Q: How does a binder hold a surface that is both greasy and positively charged? This site on a single-stranded DNA-binding protein from Bacillota has valines on its strands, surrounded by arginines, lysines and backbone groups available for hydrogen bonding. The starting design is a 94-residue minibinder.

Target: MNTIVLMGRLARDPETKLTSTQKGQTKVSRFPLVVKRNRTSKAFVVMITAYGNNAEFVEKYLEKGIKIALSGELVISQIKDEQTGTASYYTEVIMDNVEFAEAKTKKEESDGFQPAEKRKIPFDIPEELEQEMPFR

Starting binder: SEEERRRFYERLREIILEEVKDEEDREELLRDLEMAYRRGDLEEFQGVLLYIAIFSEDLYSEYDQESLYVVLYDKNGNPLVELDAQEGRMKIYQ

Co-folded model of the target and the binder:
């Protein structure tokens, strides 16, 4: 089993391309995610790769600065220089599930527009998920 | 080197106050910057620089994750500050 869960913000807008596969063309989206280390302001950047329907979501809804929570497969690739024998390592996460991790811009909303779907798990951040699931 | 960290802290504080317009983002960054300075931790300063670029409309960063290197640029491509956390170097541009 290979599953990693990350929460962070996009460092830049995603780049989306069509690529050829055995089944024809599929969308691939890639973006750098900045993730804070627990309980500090230390951060690291990890490349996120999304395919197919996930790539469409990334292309349509994600941009620089948006906070997301995702799950995916951790992939570390080794690139060797055959001339020197030197190895370089490249880390990426192949996105599987993704959710917005904070509320969008506050705006006036009517009660008639928030009905039963509200109980479906709003990711409004004024209360923040950390408050409901404290990581202390 | 303590004076260098203080000057870098003060410069970053100026940049945050000037360039990060959203009050909640600005307050979060200022807390993170204070923490980085109080701990004397250059990796935390690196994180602050990355988030300054994220929370600003006009600034952007270039970074190298392996060397923990980051440069913050203004909208015209002029560098504002540079941090090499691995080498322990902090540079302020005019």
């Amino acid at each position: 089993m290979n599953t990693i869960v990350l929460m962070g913000r996009l460092a830049r807008d995603p780049e989306t391309k069509l690529t050829s596969t055995q089944k024809g063309q599929t969308k691939v989206s890639r973006f750098p995610l900045v993730v804070k280390r627990n309980r500090t302001s230390k951060a690291f950047v990890v490349m996120i790769t999304a395919y197919g329907n996930n790539a469409e979501f990334v292309e349509k809804y994600l941009e620089k600065g948006i906070k997301i929570a995702l799950s995916g497969e951790l992939v570390i690739s080794q690139i060797k220089d055959e001339q020197t024998g030197t190895a370089s390592y490249y880390t990426e996460v192949i996105m599987d599930n993704v959710e917005f991790a904070e509320a969008k811009t506050k705006k006036e909303e009517s009660d008639g527009f928030q009905p039963a779907e509200k109980r479906k798990i709003p990711f409004d951040i004024p209360e923040e998920l950390e408050q409901e699931m404290p990581f202390r | 080197s303590e004076e260098e960290r203080r000057r870098f802290y003060e410069r970053l504080r100026e940049i945050i106050l000037e360039e990060v317009k959203d009050e909640e983002d600005r307050e979060e960054l200022l807390r993170d910057l204070e923490m980085a300075y109080r701990r004397g931790d250059l990796e935390e300063f690196q994180g602050v620089l990355l988030y300054i670029a994220i929370f600003s409309e006009d600034l952007y960063s270039e970074y190298d994750q392996e060397s923990l290197y980051v440069v913050l640029y203004d909208k015209n491509g002029n560098p504002l500050v540079e941090l090499d956390a691995q080498e322990g170097r902090m540079k302020i541009y005019q």

A: It has to cover the nonpolar surface while leaving polar groups with partners or water. All structures and binding changes here are computed by a model, not measured. Each step mutates the current lead, the best binder so far, and is compared with it.

Q: The binder's Glu44, in helix 3, rests against target Ser41 and Lys42. What is the expected outcome of Glu44Pro?

A: Binding is likely much impaired relative to the starting design, and no reliable bound arrangement emerges. Proline lacks a backbone NH and probably disturbs the helix where it meets this target loop.

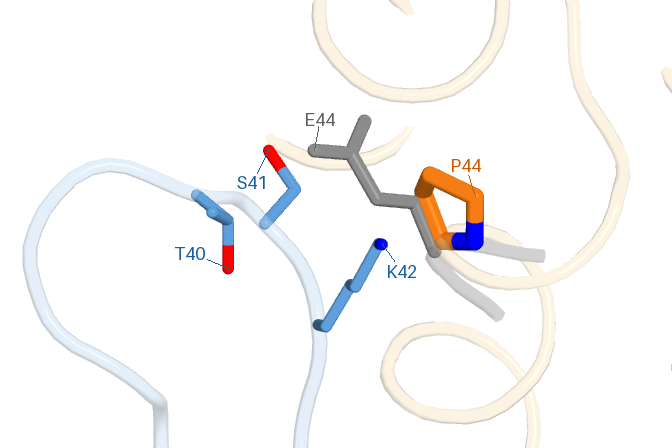
Glu44Pro near target Thr40, Ser41 and Lys42, with the old side chain gray, the new one orange and target residues blue. Dashes in these pictures mark polar contacts in a single prediction; the text goes by what most predictions agree on, which may be fewer bonds.

Q: Does Glu44Gln, beside the same serine and lysine, damage the interface?

A: No, predicted binding holds, though the lead stays unchanged. Gln44 still lies against target Lys42 and hydrogen-bonds to Ser41 through both backbone and side chain. The negative charge appears dispensable here.

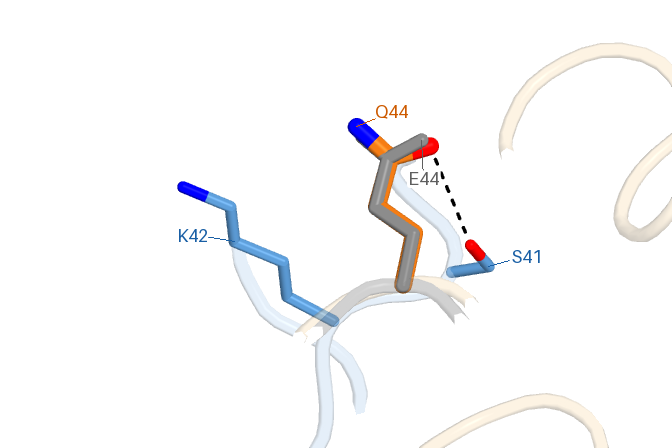
Glu44Gln with target Ser41 and Lys42, the old binder laid onto the new pose.

Q: How does predicted affinity change with Glu44Trp at that same loop contact?

A: It falls, and the binder cannot be placed with confidence. An indole may be too bulky for a spot that accepts the slender, flexible glutamate and glutamine.

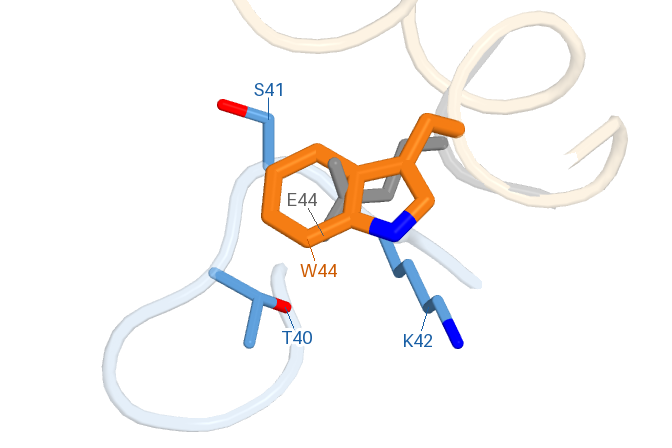
Glu44Trp beside target Thr40, Ser41 and Lys42.

Q: In helix 3, Tyr51 lies against target Val34 and Lys36, while Asp84, in binder strand 3, has no lasting target contact. What is expected of Tyr51Phe/Asp84Ser?

A: Predicted binding improves, and this becomes the current lead. Phe51 keeps the same partners, and Ser84 stays out of the interface. Losing the hydroxyl may suit the valine and the lysine's hydrocarbon stem, but neither mutation is tested alone.

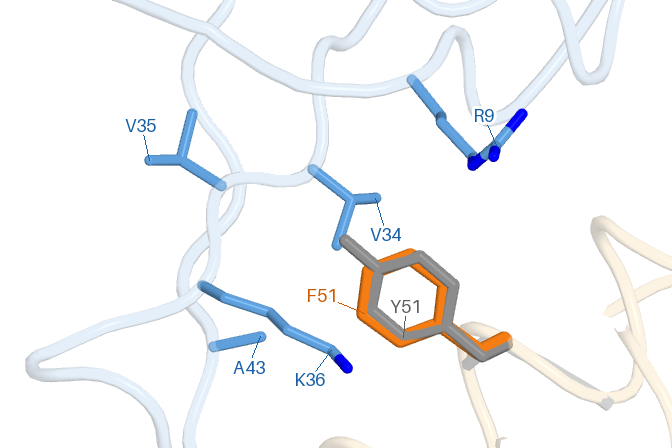
Tyr51Phe among target Arg9, Val34, Val35, Lys36 and Ala43.

Q: Ala36, in binder helix 2, grazes target Ser41, and the binder's loop residue Leu59 makes a backbone hydrogen bond to target Lys64. Does Ala36Leu/Leu59Met harm the interface?

A: Yes, predicted binding suffers badly, leaving no trustworthy pose. Leucine may crowd a space that fits alanine, although the methionine could also contribute.

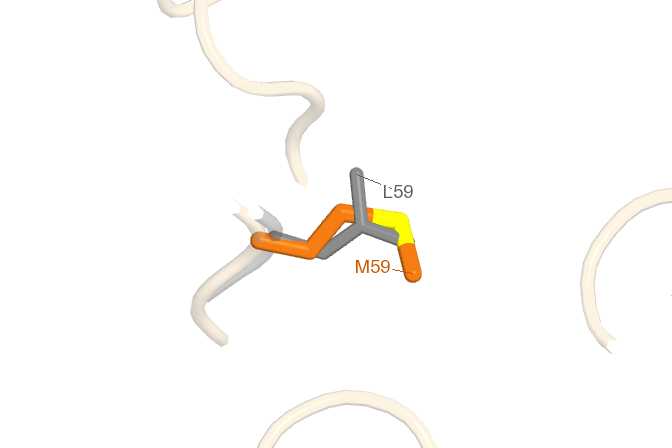
Leu59Met, with the variant laid onto the earlier design's pose and no target residue close enough to draw.

Q: In the current lead, Glu44 touches target Ser41 and Lys42, with a backbone hydrogen bond to the serine. What does Glu44Gln do in this background?

A: Predicted affinity holds steady, and the lead keeps glutamate. Gln44 retains the backbone bond and the lysine contact. Elsewhere, binder Asp25 gains a salt bridge to target Lys106, while binder Leu50 loses contact with target Val34. Again, the charge at 44 seems unimportant.

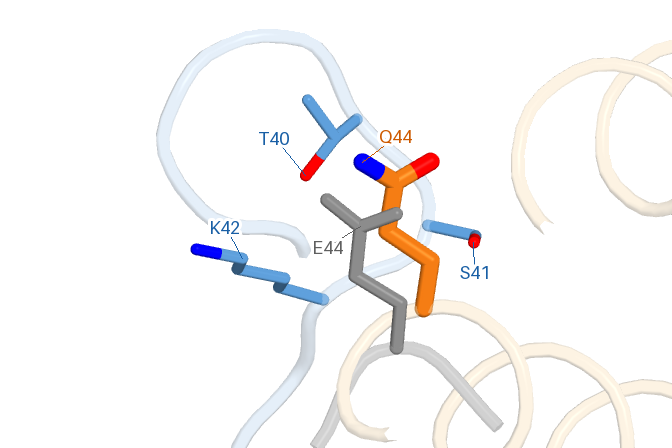
Glu44Gln alongside target Thr40, Ser41 and Lys42.

Q: Tyr63, in binder strand 1, sits against target Val45. What is the outlook for Tyr63Trp?

A: Binding is expected to improve, and the mutation is carried forward. Trp63 reaches target Ala11, Arg12 and Pro32 as well as Val45. The larger ring probably covers this patch more fully, outweighing the loss of a salt bridge between binder Glu43 and target Lys42.

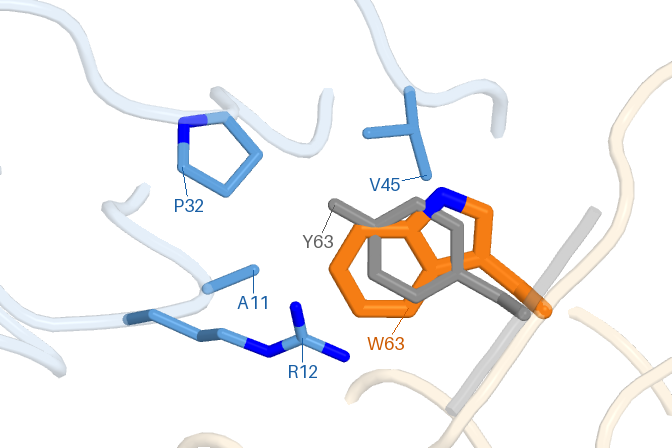
Tyr63Trp with target Ala11, Arg12, Pro32 and Val45.

Q: Binder Ala36 only brushes target Ser41. Can you tell me whether Ala36Val does any damage?

A: Yes, modelled binding suffers greatly. Val36 brushes the serine just as lightly, so the contacts do not explain it. Valine's branching and low helix propensity might unsettle helix 2.

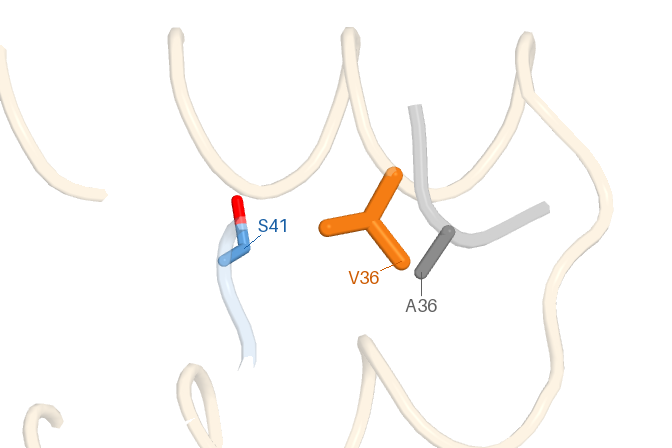
Ala36Val next to target Ser41.

Q: Binder Phe51 presses on target Val34 and Lys36. Describe the effect of Phe51Ala.

A: Predicted affinity falls. Ala51 makes no persistent contact with the target, presumably because a methyl group cannot reach the surface that the ring covers.

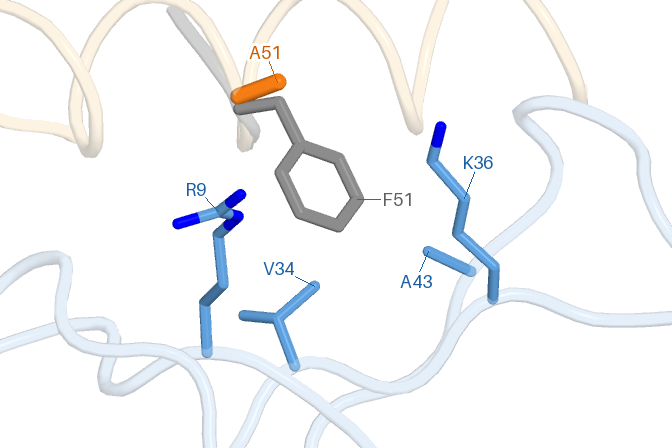
Phe51Ala near target Arg9, Val34, Lys36 and Ala43.

Q: Consider Ala36Glu/Glu44Ser/Leu59Tyr/Gln65Lys. Binder Ala36 and Glu44 meet the target's Ser41 loop, and Leu59 bonds to target Lys64. Gln65, in a binder loop, touches target Phe44 and Val45 and hydrogen-bonds to the latter's backbone. What is expected?

A: Predicted binding is much impaired. Glu36 bonds to the backbone of target Ser41 and Tyr59 keeps the Lys64 bond, but Ser44 disengages and Lys65 moves to target Tyr90. Binder Gln46 gains a bond to the backbone of target Ala43, while binder Glu43 leaves target Lys42. The lost contacts or a larger residue at 36 could be responsible, but the effects cannot be separated.

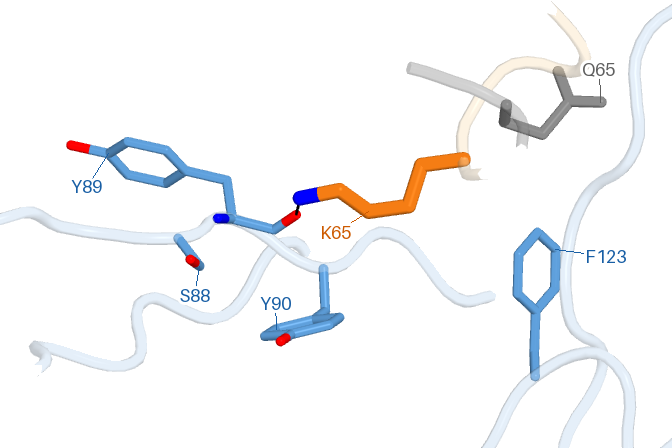
Gln65Lys with target Ser88, Tyr89, Tyr90 and Phe123, the old binder laid onto the new pose.

Q: Does Gln46Arg/Gln65Asn/Pro79Lys/Met90Leu damage the interface? Gln46, in helix 3, skims target Ala43, and Gln65 holds target Phe44 and Val45. The binder's Pro79, in a loop, and Met90, in strand 4, have no regular target partners.

A: No, it is predicted to benefit binding, and all four mutations enter the current lead. Arg46 hydrogen-bonds to the backbone of target Ala43. Asn65 gives up Phe44 but keeps its packing and backbone bond with Val45, while Lys79 and Leu90 remain uninvolved. Arginine's long reach is a plausible cause, though this step does not isolate it.

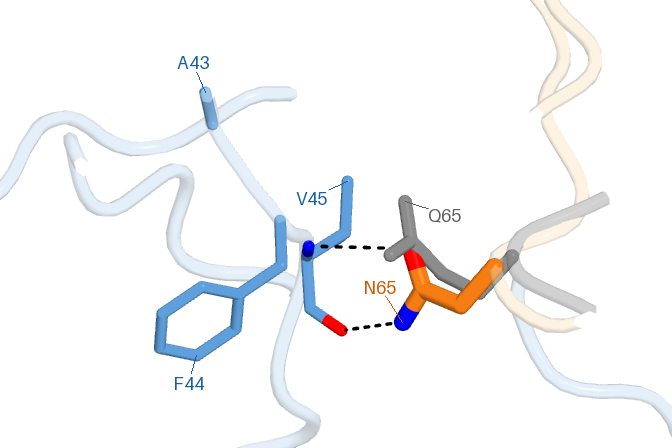
Gln65Asn beside target Ala43, Phe44 and Val45.

Q: With Arg46 bonded to the backbone of target Ala43, what change follows from Arg46Ile?

A: Predicted affinity drops. Ile46 only skims the alanine, and its side chain cannot donate a hydrogen bond. That supports a role for a long donor here.

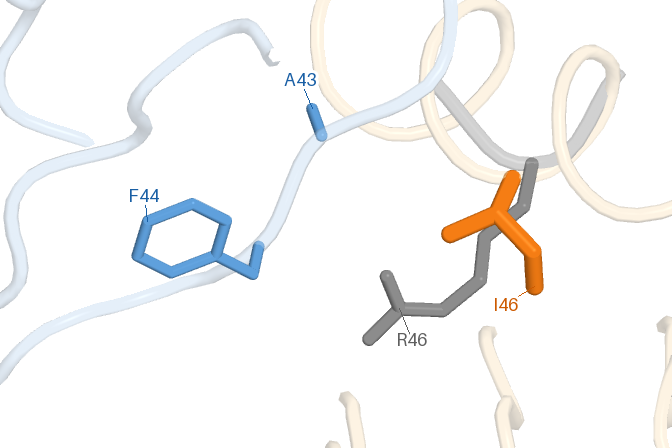
Arg46Ile near target Ala43 and Phe44.

Q: Leu50, in helix 3, nestles against target Val34 and Val45. How is Leu50Val expected to fare?

A: Predicted binding is far weaker than the current lead's. Val50 still meets Val34 but no longer reaches Val45. Being hydrophobic is apparently not enough, as the side chain seems to need the length to span both valines.

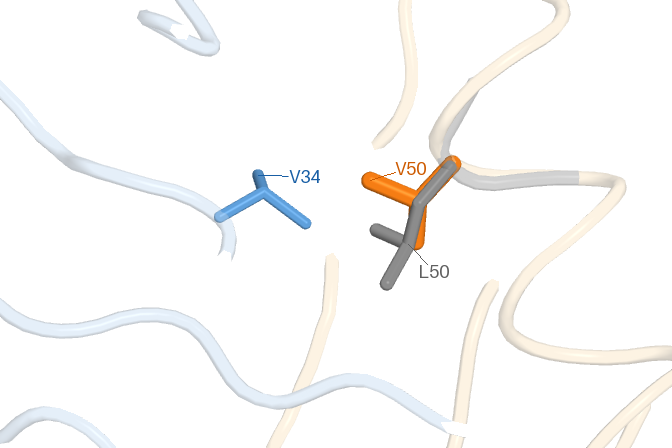
Leu50Val with target Val34, the old binder laid onto the new pose.

Q: Glu62, in binder strand 1, makes glancing contact with target Arg12. Does Glu62Gln hurt?

A: No, binding is expected to hold, and the lead is unchanged. Gln62 is equally marginal, suggesting that the glutamate gains little from being near the arginine.

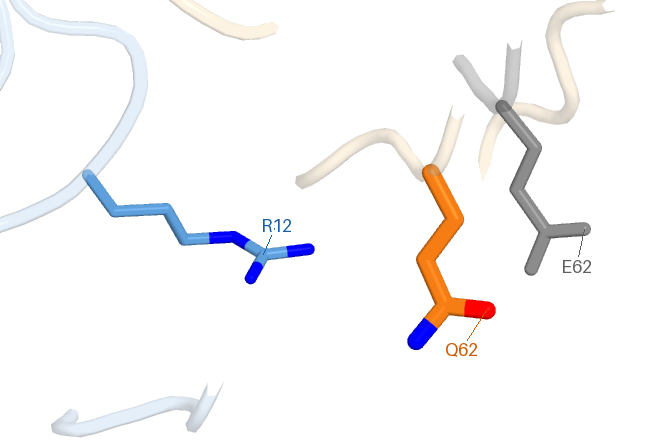
Glu62Gln beside target Arg12.

Q: What happens with Glu44Leu/Val48Thr/Phe51Gln/Ala53Gln, all in helix 3? Glu44 engages target Ser41 and Lys42, and Val48 grazes that serine. Phe51 now covers target Arg9, Val34 and Lys36, and the backbone of Ala53 bonds to target Lys64.

A: Predicted affinity falls steeply. Leu44 keeps the packing without the backbone bond, Thr48 has no stable contact, and Gln51 retains only Lys36. Gln53 keeps its Lys64 bond and adds one to the backbone of target Ala11, while binder Glu62 forms a salt bridge with target Arg12. These polar gains may fail to repay the lost ring packing, but no single mutation can be blamed.

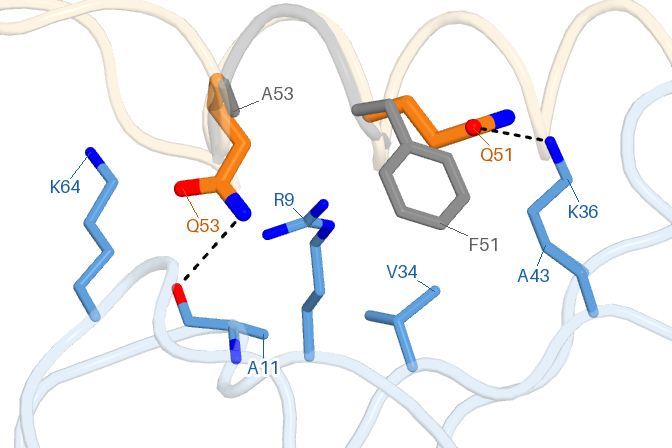
Phe51Gln/Ala53Gln among target Arg9, Ala11, Val34, Lys36, Ala43 and Lys64.

Q: Glu28, in helix 2, forms a salt bridge with target Lys36. What is the prediction for Glu28Gln?

A: Binding is likely comparable, and the mutation is not kept. Gln28 lets go of the target, while binder Asn65 picks up target Phe44. The bridge may be expendable because binder Asp32 also pairs with that lysine.

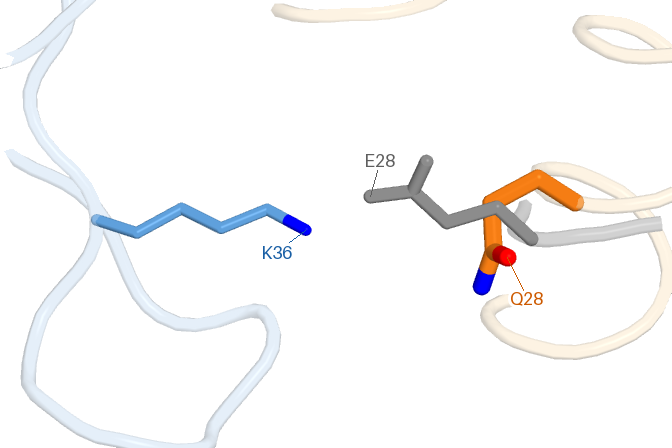
Glu28Gln near target Lys36.

Q: Back at the faint contact between binder Glu62 and target Arg12, is Glu62Tyr damaging?

A: No, modelled binding holds, and the lead stays as it is. Tyr62 lies against target Arg12, Phe123, Ile125 and Leu129, and binder Tyr60 gains target Ile121, Pro122 and Phe123. The extra contacts bring no clear benefit, perhaps because they mostly involve the target's tail, which may be flexible and costly to pin down.

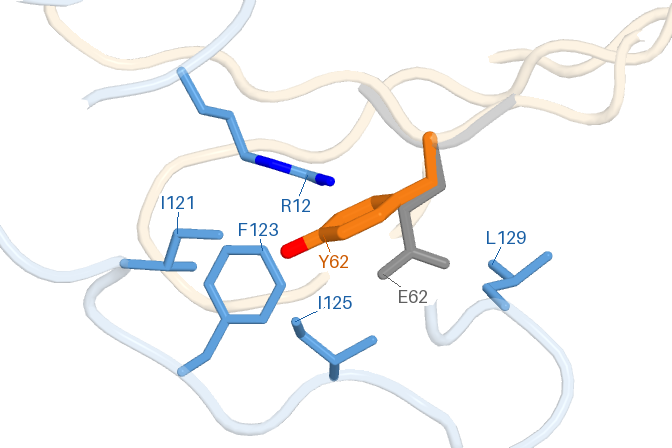
Glu62Tyr with target Arg12, Ile121, Phe123, Ile125 and Leu129, the old binder laid onto the new pose.

Q: Describe the effect of Arg38Glu/Phe51Lys/Trp63Tyr/Glu87Asn. The binder's Arg38, in helix 2, and Glu87, in a loop, lie outside the interface. Phe51 covers target Arg9, Val34 and Lys36, and Trp63 covers target Ala11, Arg12, Pro32 and Val45.

A: Predicted affinity drops sharply, with no dependable pose to inspect. Lys51 would put a positive charge between basic target residues, and Tyr63 reverses an earlier gain. Both are reasonable suspects, although the other mutations may matter too.

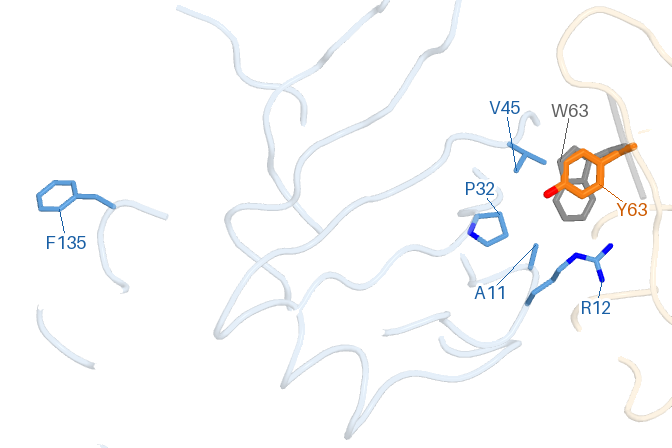
Trp63Tyr with target Ala11, Arg12, Pro32, Val45 and Phe135.

Q: Binder Leu50 spans target Val34 and Val45, while binder Asn65 touches Val45 and bonds to its backbone. What is expected of Leu50Tyr/Asn65Phe?

A: Computed binding is greatly impaired. Tyr50 touches both valines and target Ala43, but binder Phe51 loses target Arg9. Phe65 stays against Val45 without the hydrogen bond. Crowding at 50, the missing bond at 65, or both could account for it.

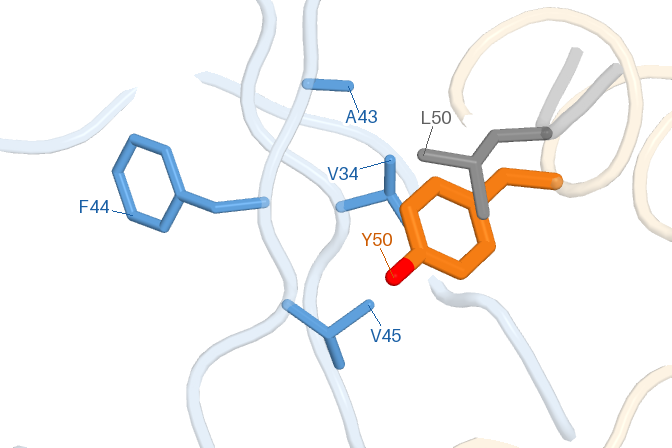
Leu50Tyr among target Val34, Ala43, Phe44 and Val45.

Q: Which design comes out best overall?

A: The one carrying Gln46Arg/Tyr51Phe/Tyr63Trp/Gln65Asn/Pro79Lys/Asp84Ser/Met90Leu. It is predicted to bind far better than the starting design, and its interface is modelled with confidence.

Final binder: SEEERRRFYERLREIILEEVKDEEDREELLRDLEMAYRRGDLEEFRGVLLFIAIFSEDLYSEWDNESLYVVLYDKNGNKLVELSAQEGRLKIYQ

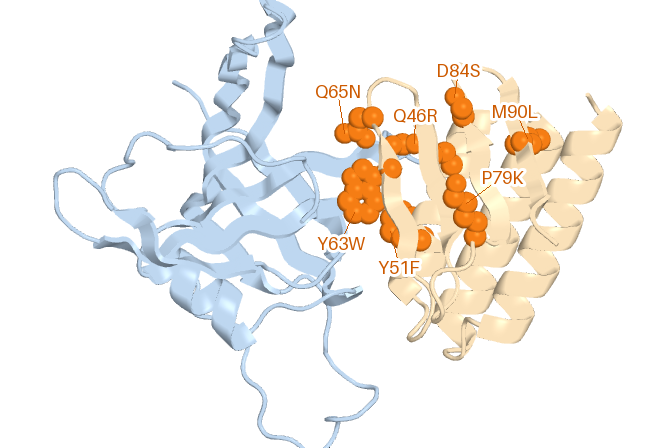
The whole final complex, with the target pale blue, the binder pale orange and side chains that differ from the start as orange spheres.

Q: So what does this target want from a binder?

A: The predictions favor a closely fitted nonpolar center. On the binder, that means leucine at 50 to span target Val34 and Val45, phenylalanine at 51 against target Arg9, Val34 and Lys36, and tryptophan at 63 across target Ala11, Arg12, Pro32 and Val45. The tryptophan is the only gain traced to a lone mutation. Binder Ile54 and Phe55 extend the packing around target Arg9, though neither is varied.

Around that center, they favor side chains that hydrogen-bond to the target's backbone: arginine at binder position 46 for target Ala43, and an amide at 65 for target Val45. Facing the target's Ser41 loop, they prefer alanine at 36 and glutamate or glutamine at 44. Acidic binder residues meet the surrounding lysines, but the charges at 28, 44 and 62 each appear dispensable when removed singly.

They disfavor proline or tryptophan at 44, valine at 36, isoleucine at 46, and shorter side chains at 50 or 51. Polar replacements for the ring at 51, other enlargements at 36 and aromatics at 50 and 65 also look risky, though that evidence comes only from combined mutations. Added contacts at the rim do not by themselves raise predicted affinity, so the central packing and backbone bonds deserve priority.